# Reading a charged, aromatic surface: edits to a nanobody against an ArsR family regulator

How does a binder hold a surface that mixes opposite charges with greasy, aromatic patches? On this target, acids (Glu61, Asp65, Glu73, Glu81) sit among bases (Arg72, Arg80, Lys115), with Tyr63, Trp68, Phe69 and Leu76 close by. A side chain that suits one neighbour may offend the next.

The target is an ArsR family transcriptional regulator from Thermoprotei, a member of a family of DNA-binding proteins. The structures and binding effects described here are all computer predictions; nothing has been measured.

Target sequence: MVKIKIEDVLPSGERISITLEGREVNKRRIMQILDLLKIMGSPPSFKEEKLGETIWRIIVENYGDGSWFTSRELLLSLERELGINVKLNTVATYLLRFYRRGLLERDKVSGYGIKYRLKAFSTTLT

The binder is a nanobody, numbered sequentially along the chain shown. Its three variable loops are CDR1, CDR2 and CDR3.

Starting binder sequence: DVQLVESGGGLVQPGGSLRLSCAASESIVRTPRMAWYRQGPGEQRELVAVIFITGRINYADSVKGRFTISRDNAKNMVYLLMSNLRPEDTAVYYCNRRVGGPWGQGTQVTVSS

The predicted pose of the binder on its target:
Amino acid sequence: MVKIKIEDVLPSGERISITLEGREVNKRRIMQILDLLKIMGSPPSFKEEKLGETIWRIIVENYGDGSWFTSRELLLSLERELGINVKLNTVATYLLRFYRRGLLERDKVSGYGIKYRLKAFSTTLT
Amino acid sequence: DVQLVESGGGLVQPGGSLRLSCAASESIVRTPRMAWYRQGPGEQRELVAVIFITGRINYADSVKGRFTISRDNAKNMVYLLMSNLRPEDTAVYYCNRRVGGPWGQGTQVTVSS
Repeated sequence: MVKIKIEDVLPSGERISITLEGREVNKRRIMQILDLLKIMGSPPSFKEEKLGETIWRIIVENYGDGSWFTSRELLLSLERELGINVKLNTVATYLLRFYRRGLLERDKVSGYGIKYRLKAFSTTLT
Repeated sequence: DVQLVESGGGLVQPGGSLRLSCAASESIVRTPRMAWYRQGPGEQRELVAVIFITGRINYADSVKGRFTISRDNAKNMVYLLMSNLRPEDTAVYYCNRRVGGPWGQGTQVTVSS
């Protein structure tokens, strides 16, 4: 049983929490939820929102099985799969933002910096 | 869409070995990660092993030390060498680039005496 919890604070100050639960996480449904959050919030700068949304989509598409990844591995995914060229520091900044929003967990890897994965999902019924 | 075809499964005795193969319909030279998953009877599909284009490899704890994932970019192949097989390794094994599918038919591995 896999449970994904997506949390955000809207520009109005409202806190949103969306929980998706099932035997397997459907990538398409997660993207639909992210699109909904974009519609509900006032848009940030267009460039920043598109990059962050794209980075999040790649995280879910490639690492939604709970595997650990580093900022360098994510950077390579962005470059090789989508043709996006950004600095490693930029990717690291978005990962920190996702972590602070409760979407990722992290762990320190000796000699490689920080590794991340999608936050462990609760099987608790509500 | 890249098609991935799993093969190499079969019936094997406990302690035996098998090598699973994953043939890709397109070049995998630039593919950032490839992974093997398995699904036992009545169970959820679980990650078994992942190999990144950087050379980094992760294994599930249950298979660490017994299974070896590798990739051969020239042949567009990903392999899973399974050694010291146990009855709990019985499952349909799948390879994939991405969690979101699509999933192939997989290859059945059955470990029984």

In the starting model, binder Arg33 reaches Asp65, Ser67 and the backbone of Asn62, while Arg56 pairs with Glu73 and Arg98 with Glu61 and Glu81. Binder Phe52 lies against Tyr63 and Glu73. Each mutant below is compared with the working design, the best found so far.

## I53W

Problem: Ile53 sits in CDR2. Does I53W, which swaps a medium-sized greasy side chain for a large aromatic one, strengthen how the binder holds onto the target?

Solution: No, binding is predicted to get weaker, and the working design stays as it is. Ile53 makes only light contact with target Leu76 and Arg80. With Trp53, the model no longer places the residue confidently. The likely reason is size: the bulky ring may not fit where isoleucine does.

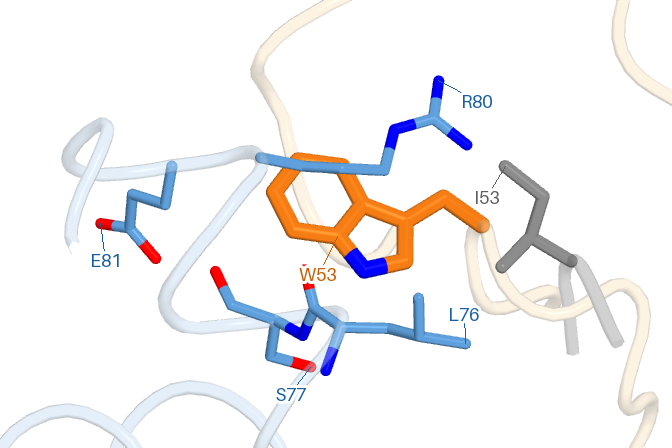
I53W on the binder, old side chain gray and new one orange, with target residues Leu76, Ser77, Arg80 and Glu81 in blue. Throughout, dashed lines are the polar contacts of just the one model drawn; the discussion ignores those that don't recur across predictions.

## R56Y

Problem: Arg56 is also in CDR2. How does R56Y, which gives up a positive charge for an aromatic ring, alter the way the binder recognises the target?

Solution: Recognition is predicted to be about the same, so the edit is not carried forward. Arg56 forms a salt bridge with target Glu73 and its side chain hydrogen-bonds to the backbone of Trp68. Tyr56 loses both but rests against Trp68 and Glu73. Aromatic contact with Trp68 probably makes up for the lost charge pairing.

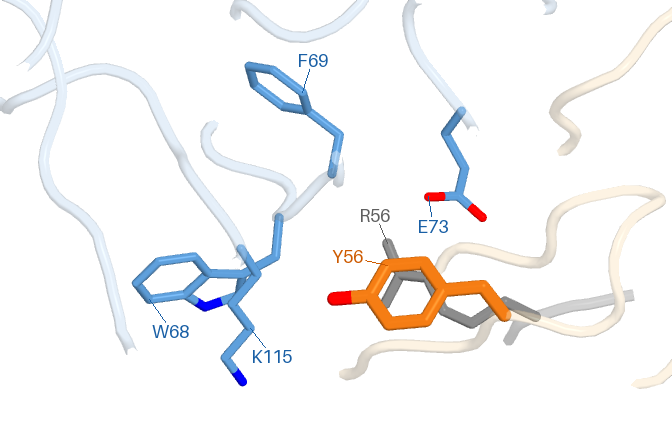
R56Y on the binder, with target residues Trp68, Phe69, Glu73 and Lys115.

## R30N/T31L/F52H

Problem: Two edits fall in CDR1 and one in CDR2. Is R30N/T31L/F52H likely to strengthen binding?

Solution: Probably neutral, according to the prediction; the working design is kept. Arg30 lies against target Arg80, a like charge, whereas Asn30 hydrogen-bonds to it. Residue 31 has no steady contact before or after. His52 keeps Phe52's contact with Glu73 but loses Tyr63, and Arg56 no longer lies against Glu73, though its other contacts remain. A gain at 30 may be cancelling a loss at 52, but the mutant cannot separate them.

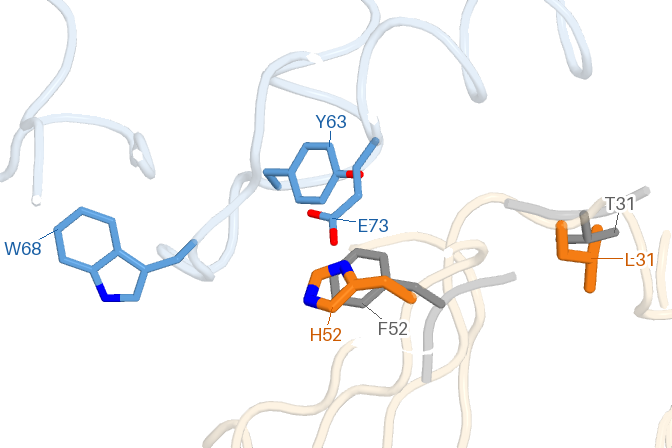
F52H and T31L on the binder, with target residues Tyr63, Trp68 and Glu73.

## R56K/G100L

Problem: One edit keeps the positive charge in CDR2; the other puts a greasy side chain on a bare glycine in CDR3. Say what R56K/G100L does to the interaction with the target.

Solution: It is predicted to loosen the interaction, and the working design does not change. Arg56 had its salt bridge with target Glu73 and its bond to the Trp68 backbone; Gly100 only brushed Glu61. Neither new residue is placed confidently. A greasy leucine near an acid is a plausible source of trouble, but either edit could be to blame.

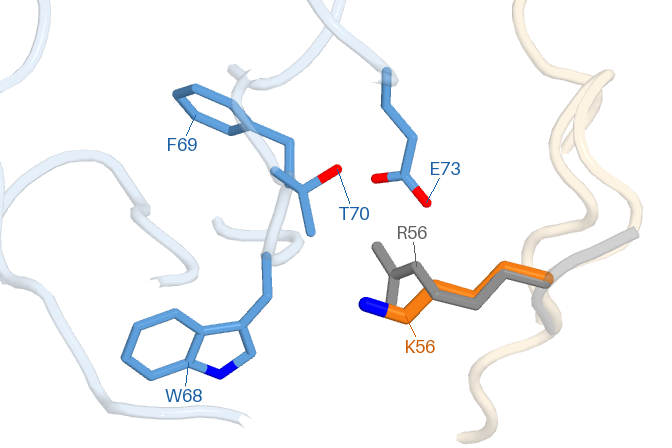
R56K on the binder, laid onto the earlier design's pose, with target residues Trp68, Phe69, Thr70 and Glu73.

## P32L/R33N/I53T

Problem: Neighbours 32 and 33 in CDR1 change together with residue 53 in CDR2. Does P32L/R33N/I53T strengthen how the binder holds onto the target?

Solution: No, binding is predicted to weaken, and none of the three edits is kept. Pro32 touches target Ser77 and Glu81, and Arg33 bonds to Asp65, Ser67 and the Asn62 backbone. The model places none of the replacements confidently. Asn33 is short and uncharged, so it cannot form a salt bridge with Asp65; that probably contributes, though the three effects stay tangled.

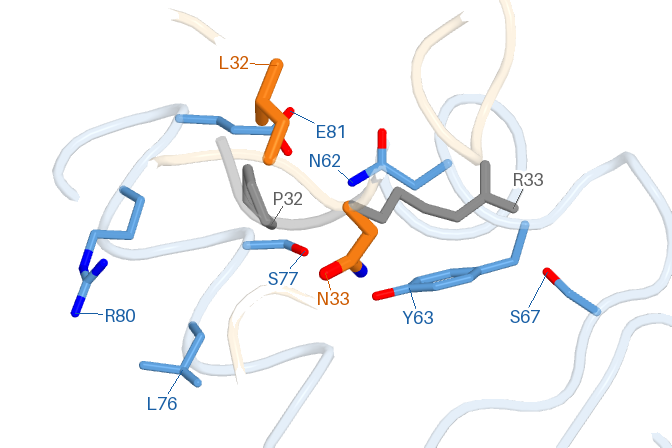
R33N and P32L on the binder, laid onto the earlier design's pose, with target residues Asn62, Tyr63, Ser67, Leu76, Ser77, Arg80 and Glu81.

## R30Q

Problem: Arg30 in CDR1 faces a target arginine. How does R30Q, which removes the binder's charge there, alter the way the binder recognises the target?

Solution: Recognition is predicted to be essentially unchanged, and the working design stands. Gln30 still lies against target Arg80 and now hydrogen-bonds to it. Easing the clash of like charges seems reasonable chemistry, yet it brings no visible benefit; perhaps the repulsion was costing little.

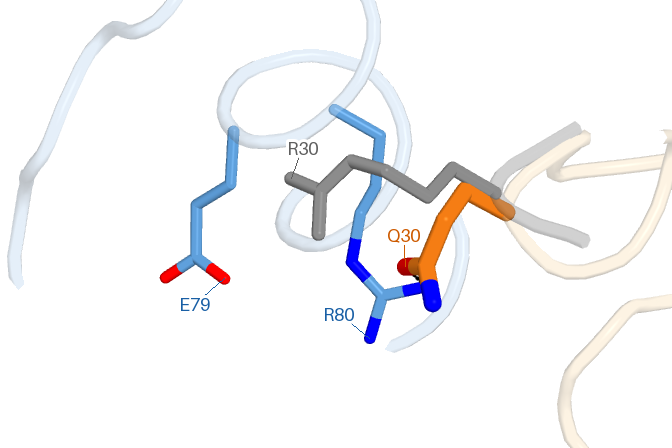
R30Q on the binder, with target residues Glu79 and Arg80.

## R33S/R98M

Problem: Two arginines, one in CDR1 and one in CDR3, become uncharged. Is R33S/R98M likely to strengthen binding?

Solution: No, the prediction is that it weakens it, so both arginines stay. Arg33 pairs with target Asp65, and Arg98 with Glu61 and Glu81. Neither Ser33 nor Met98 is confidently placed. Uncharged side chains cannot form salt bridges with these acids, which probably explains the loss, though not how it divides between the two sites.

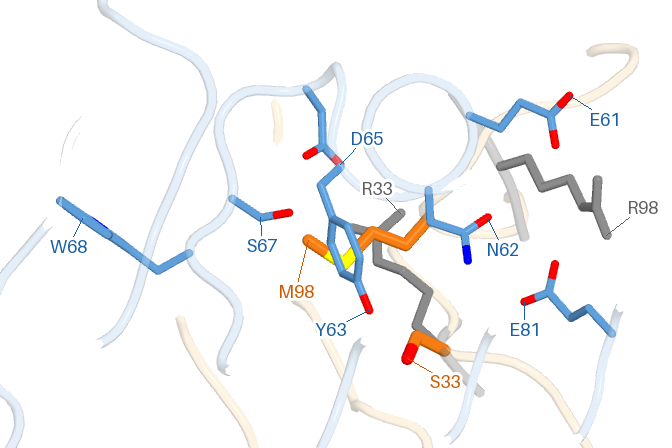
R33S and R98M on the binder, laid onto the earlier design's pose, with target residues Glu61, Asn62, Tyr63, Asp65, Ser67, Trp68 and Glu81.

## F52K/R56L/N58G

Problem: Three CDR2 positions change: an aromatic becomes charged, a charge becomes greasy, and a polar side chain disappears. Say what F52K/R56L/N58G does to the interaction with the target.

Solution: It is predicted to loosen it, and the working design is retained. Phe52 lies against target Tyr63 and Glu73, Arg56 pairs with Glu73, and Asn58 lightly meets Trp68. None of the new residues has a confident position. The edits remove an aromatic surface and a salt bridge at once, a likely cost, but no single edit can be singled out.

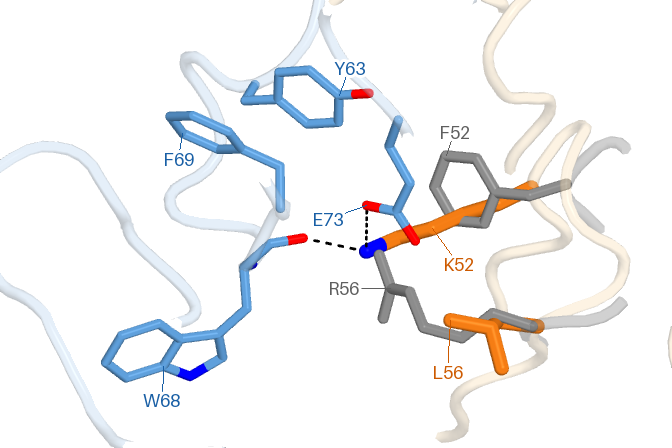
F52K and R56L on the binder, with target residues Tyr63, Trp68, Phe69 and Glu73.

## R33S/I53W/R98V

Problem: CDR1 and CDR3 each lose an arginine, while CDR2 gains a tryptophan. Does R33S/I53W/R98V strengthen how the binder holds onto the target?

Solution: No, weaker binding is predicted, and the working design carries on. Arg33 and Arg98 give up their salt bridges with target Asp65, Glu61 and Glu81, while Ile53 had only light contact with Leu76 and Arg80. None of the replacements is confidently placed. I53W was already unfavourable alone, so it may contribute here; lost charge pairing may add to it.

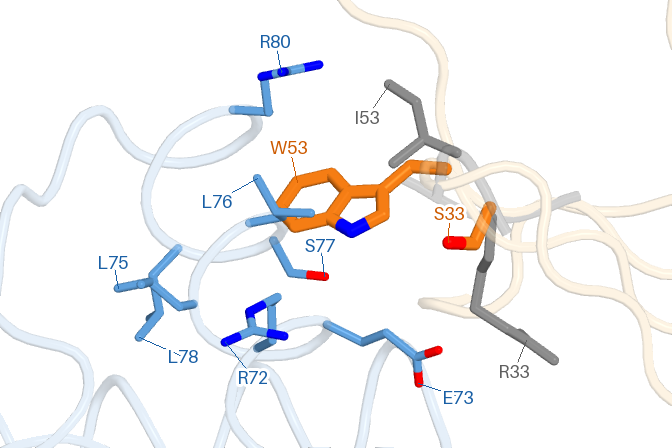
R33S and I53W on the binder, laid onto the earlier design's pose, with target residues Arg72, Glu73, Leu75, Leu76, Ser77, Leu78 and Arg80.

## P32K/G100R

Problem: Both edits, one in CDR1 and one in CDR3, add a positive charge near target acids. How does P32K/G100R alter the way the binder recognises the target?

Solution: Recognition is predicted to worsen, and neither edit is adopted. Pro32 touches target Ser77 and Glu81, and Gly100 lies near Glu61, so new salt bridges might seem within reach. The model shows none with confidence. Long side chains may simply be crowded here, but the contacts do not settle it.

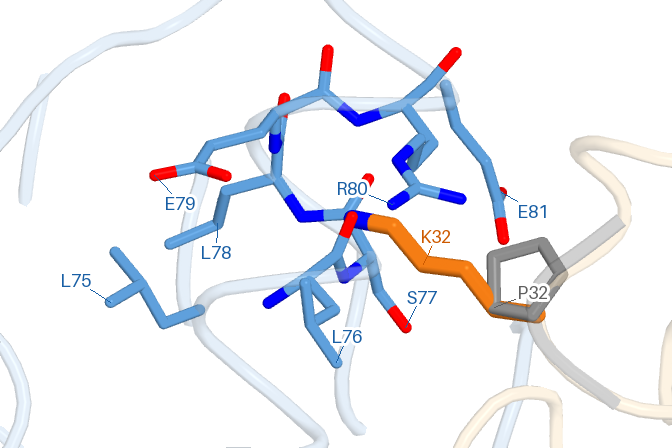
P32K on the binder, laid onto the earlier design's pose, with target residues Leu75, Leu76, Ser77, Leu78, Glu79, Arg80 and Glu81.

## R30M/F52M

Problem: Methionine, flexible and greasy, replaces a charge in CDR1 and an aromatic in CDR2. Is R30M/F52M likely to strengthen binding?

Solution: Probably neutral, by the prediction, and the working design remains. Met30 still lies against target Arg80. Met52 keeps Glu73 but loses Tyr63, and Pro32 loses Ser77. Methionine is large enough to preserve some contact at both sites, which may be why little changes.

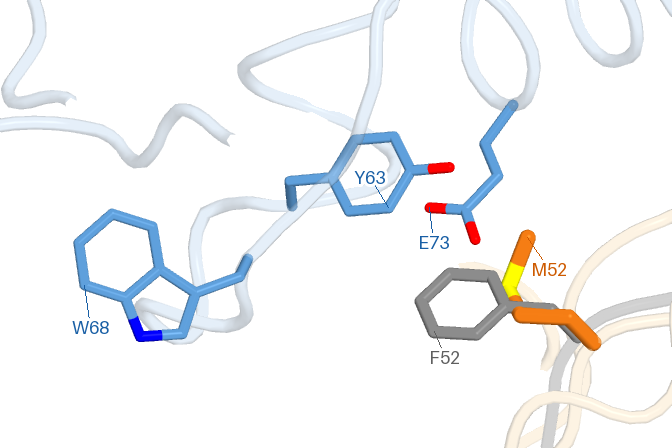
F52M on the binder, with target residues Tyr63, Trp68 and Glu73.

## P32L/R33K/R56M

Problem: Two CDR1 edits, one of which keeps its positive charge, join a charge-to-greasy edit in CDR2. Say what P32L/R33K/R56M does to the interaction with the target.

Solution: It is predicted to tighten the interaction, and this mutant becomes the working design. Lys33 keeps the salt bridge with target Asp65 and the hydrogen bonds to Ser67 and the Asn62 backbone. Leu32 touches Leu76 and Ser77. Met56 gives up the Glu73 salt bridge but lies against Trp68, Thr70, Glu73 and Lys115. Greasy contact gained while the charge at 33 is kept is a plausible reason, but credit belongs to the three together.

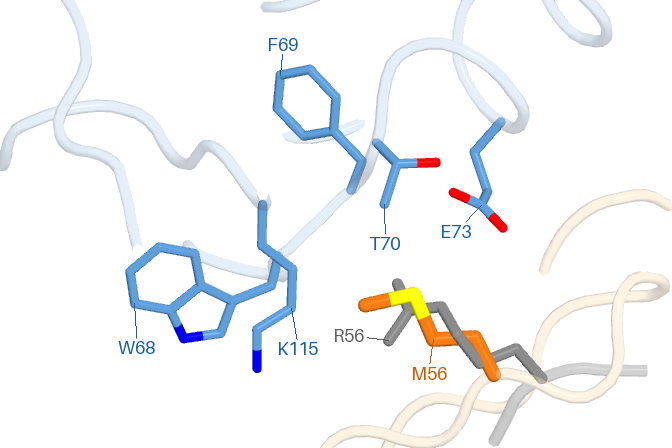
R56M on the binder, with target residues Trp68, Phe69, Thr70, Glu73 and Lys115.

## F52Y

Problem: Phe52 in CDR2 gains a single hydroxyl group. Does F52Y strengthen how the binder holds onto the target?

Solution: No, binding is predicted to become far weaker, and Phe52 stays. Phe52 lies against target Tyr63 and Glu73; Tyr52 has no confident placement. The ring is retained, so the added polar hydroxyl is the suspect, but the contacts do not explain so large a drop.

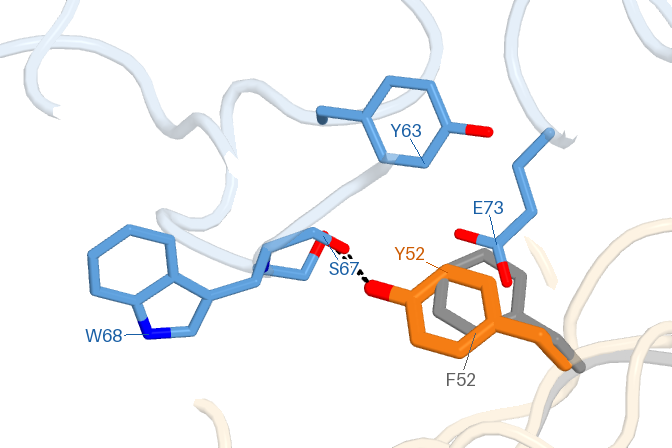
F52Y on the binder, with target residues Tyr63, Ser67, Trp68 and Glu73.

## L32F

Problem: Leu32 in CDR1 becomes a larger, aromatic residue. How does L32F alter the way the binder recognises the target?

Solution: Recognition is predicted to improve, and Phe32 enters the working design. Leu32 touched target Leu76 and Ser77; Phe32 lies against Arg80 and Glu81 instead. Thr31 gains a backbone hydrogen bond to Arg80, and Phe52 reaches Trp68, while Met56 and Asn58 lose their contact with Trp68. The broader aromatic surface beside Arg80 probably helps.

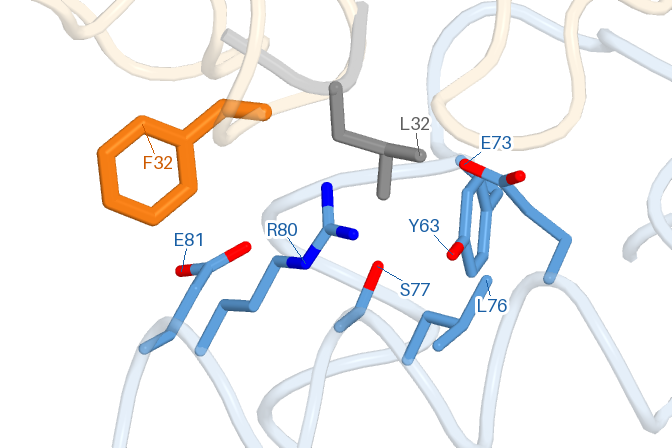
L32F on the binder, with target residues Tyr63, Glu73, Leu76, Ser77, Arg80 and Glu81.

## R30S/T31N

Problem: Two neighbours in CDR1 change to small, polar residues. Is R30S/T31N likely to strengthen binding?

Solution: Yes, likely, by the prediction, and both edits join the working design. The backbones of residues 30 and 31 hydrogen-bond to target Arg80 before and after, though residue 31 loses its side-by-side contact there. Removing a like charge near Arg80 may help, but R30Q did that earlier without benefit. The contacts leave the gain unexplained.

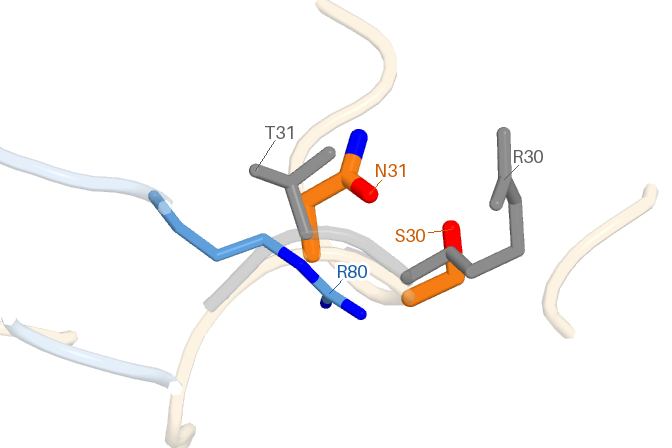
T31N and R30S on the binder, with target residue Arg80.

## F32L/M56R

Problem: Residue 32 in CDR1 returns to leucine, and residue 56 in CDR2 returns to arginine. Say what F32L/M56R does to the interaction with the target.

Solution: It is predicted to loosen it greatly, and the working design is unchanged. Phe32 had lain against target Arg80 and Glu81, and Met56 against Thr70; their replacements keep no steady contact. The binder also shifts on the target, losing backbone hydrogen bonds from Ser30 to Arg80 and from Ile53 to Glu73. Losing the aromatic surface at 32 probably matters, but the share due to each edit is unknown.

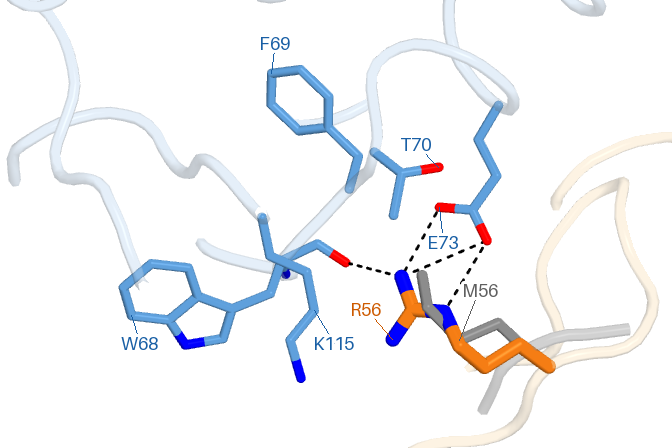
M56R on the binder, with target residues Trp68, Phe69, Thr70, Glu73 and Lys115.

## The final design

The overall best is the working design that emerged from R30S/T31N. It differs from the start by R30S/T31N/P32F/R33K/R56M and is predicted to bind far better, through an interface modelled with moderate confidence.

Final binder sequence: DVQLVESGGGLVQPGGSLRLSCAASESIVSNFKMAWYRQGPGEQRELVAVIFITGMINYADSVKGRFTISRDNAKNMVYLLMSNLRPEDTAVYYCNRRVGGPWGQGTQVTVSS

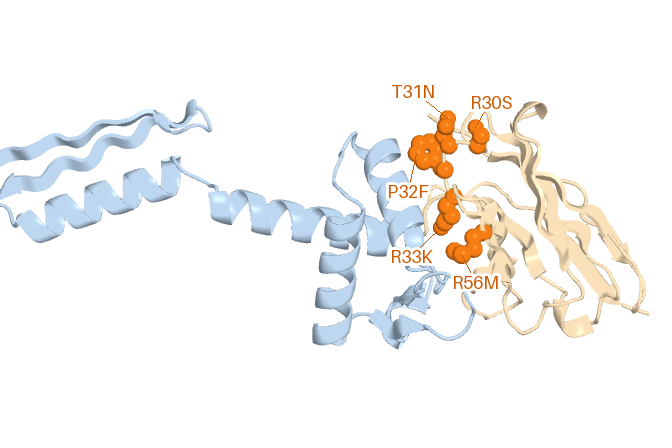
The whole final complex, target pale blue and binder pale orange, with the side chains that differ from the start shown as orange spheres.

## What does this target want from a binder?

In CDR1, the predictions favor a long, positive side chain at 33 to meet target Asp65. Arginine and lysine both appear in favoured designs, while serine and asparagine appear only in weaker mutants, always alongside other edits. At 32 they favor phenylalanine, beside Arg80 and Glu81; its advantage over leucine is the clearest gain from a single edit. Positions 30 and 31 tolerate variety, with serine and asparagine best as a pair.

In CDR2, they favor phenylalanine at 52, against Tyr63, Trp68 and Phe69. Tyrosine is strongly disfavoured; histidine and methionine held level, but only in the earlier design and alongside edits at 30. Isoleucine suits 53, and tryptophan there is best avoided. Methionine at 56 belongs to the best design, though arginine and tyrosine were about equal in the starting one.

In CDR3, they favor keeping Arg98 for its salt bridge with Glu81, and leaving Gly100 bare. Both pieces of advice are tentative, since those sites changed only in company.

The broad lesson is to match the acids with positive charge, offer flat greasy surface beside the aromatics and Arg80, and be wary of adding bulk or polarity where a side chain already fits.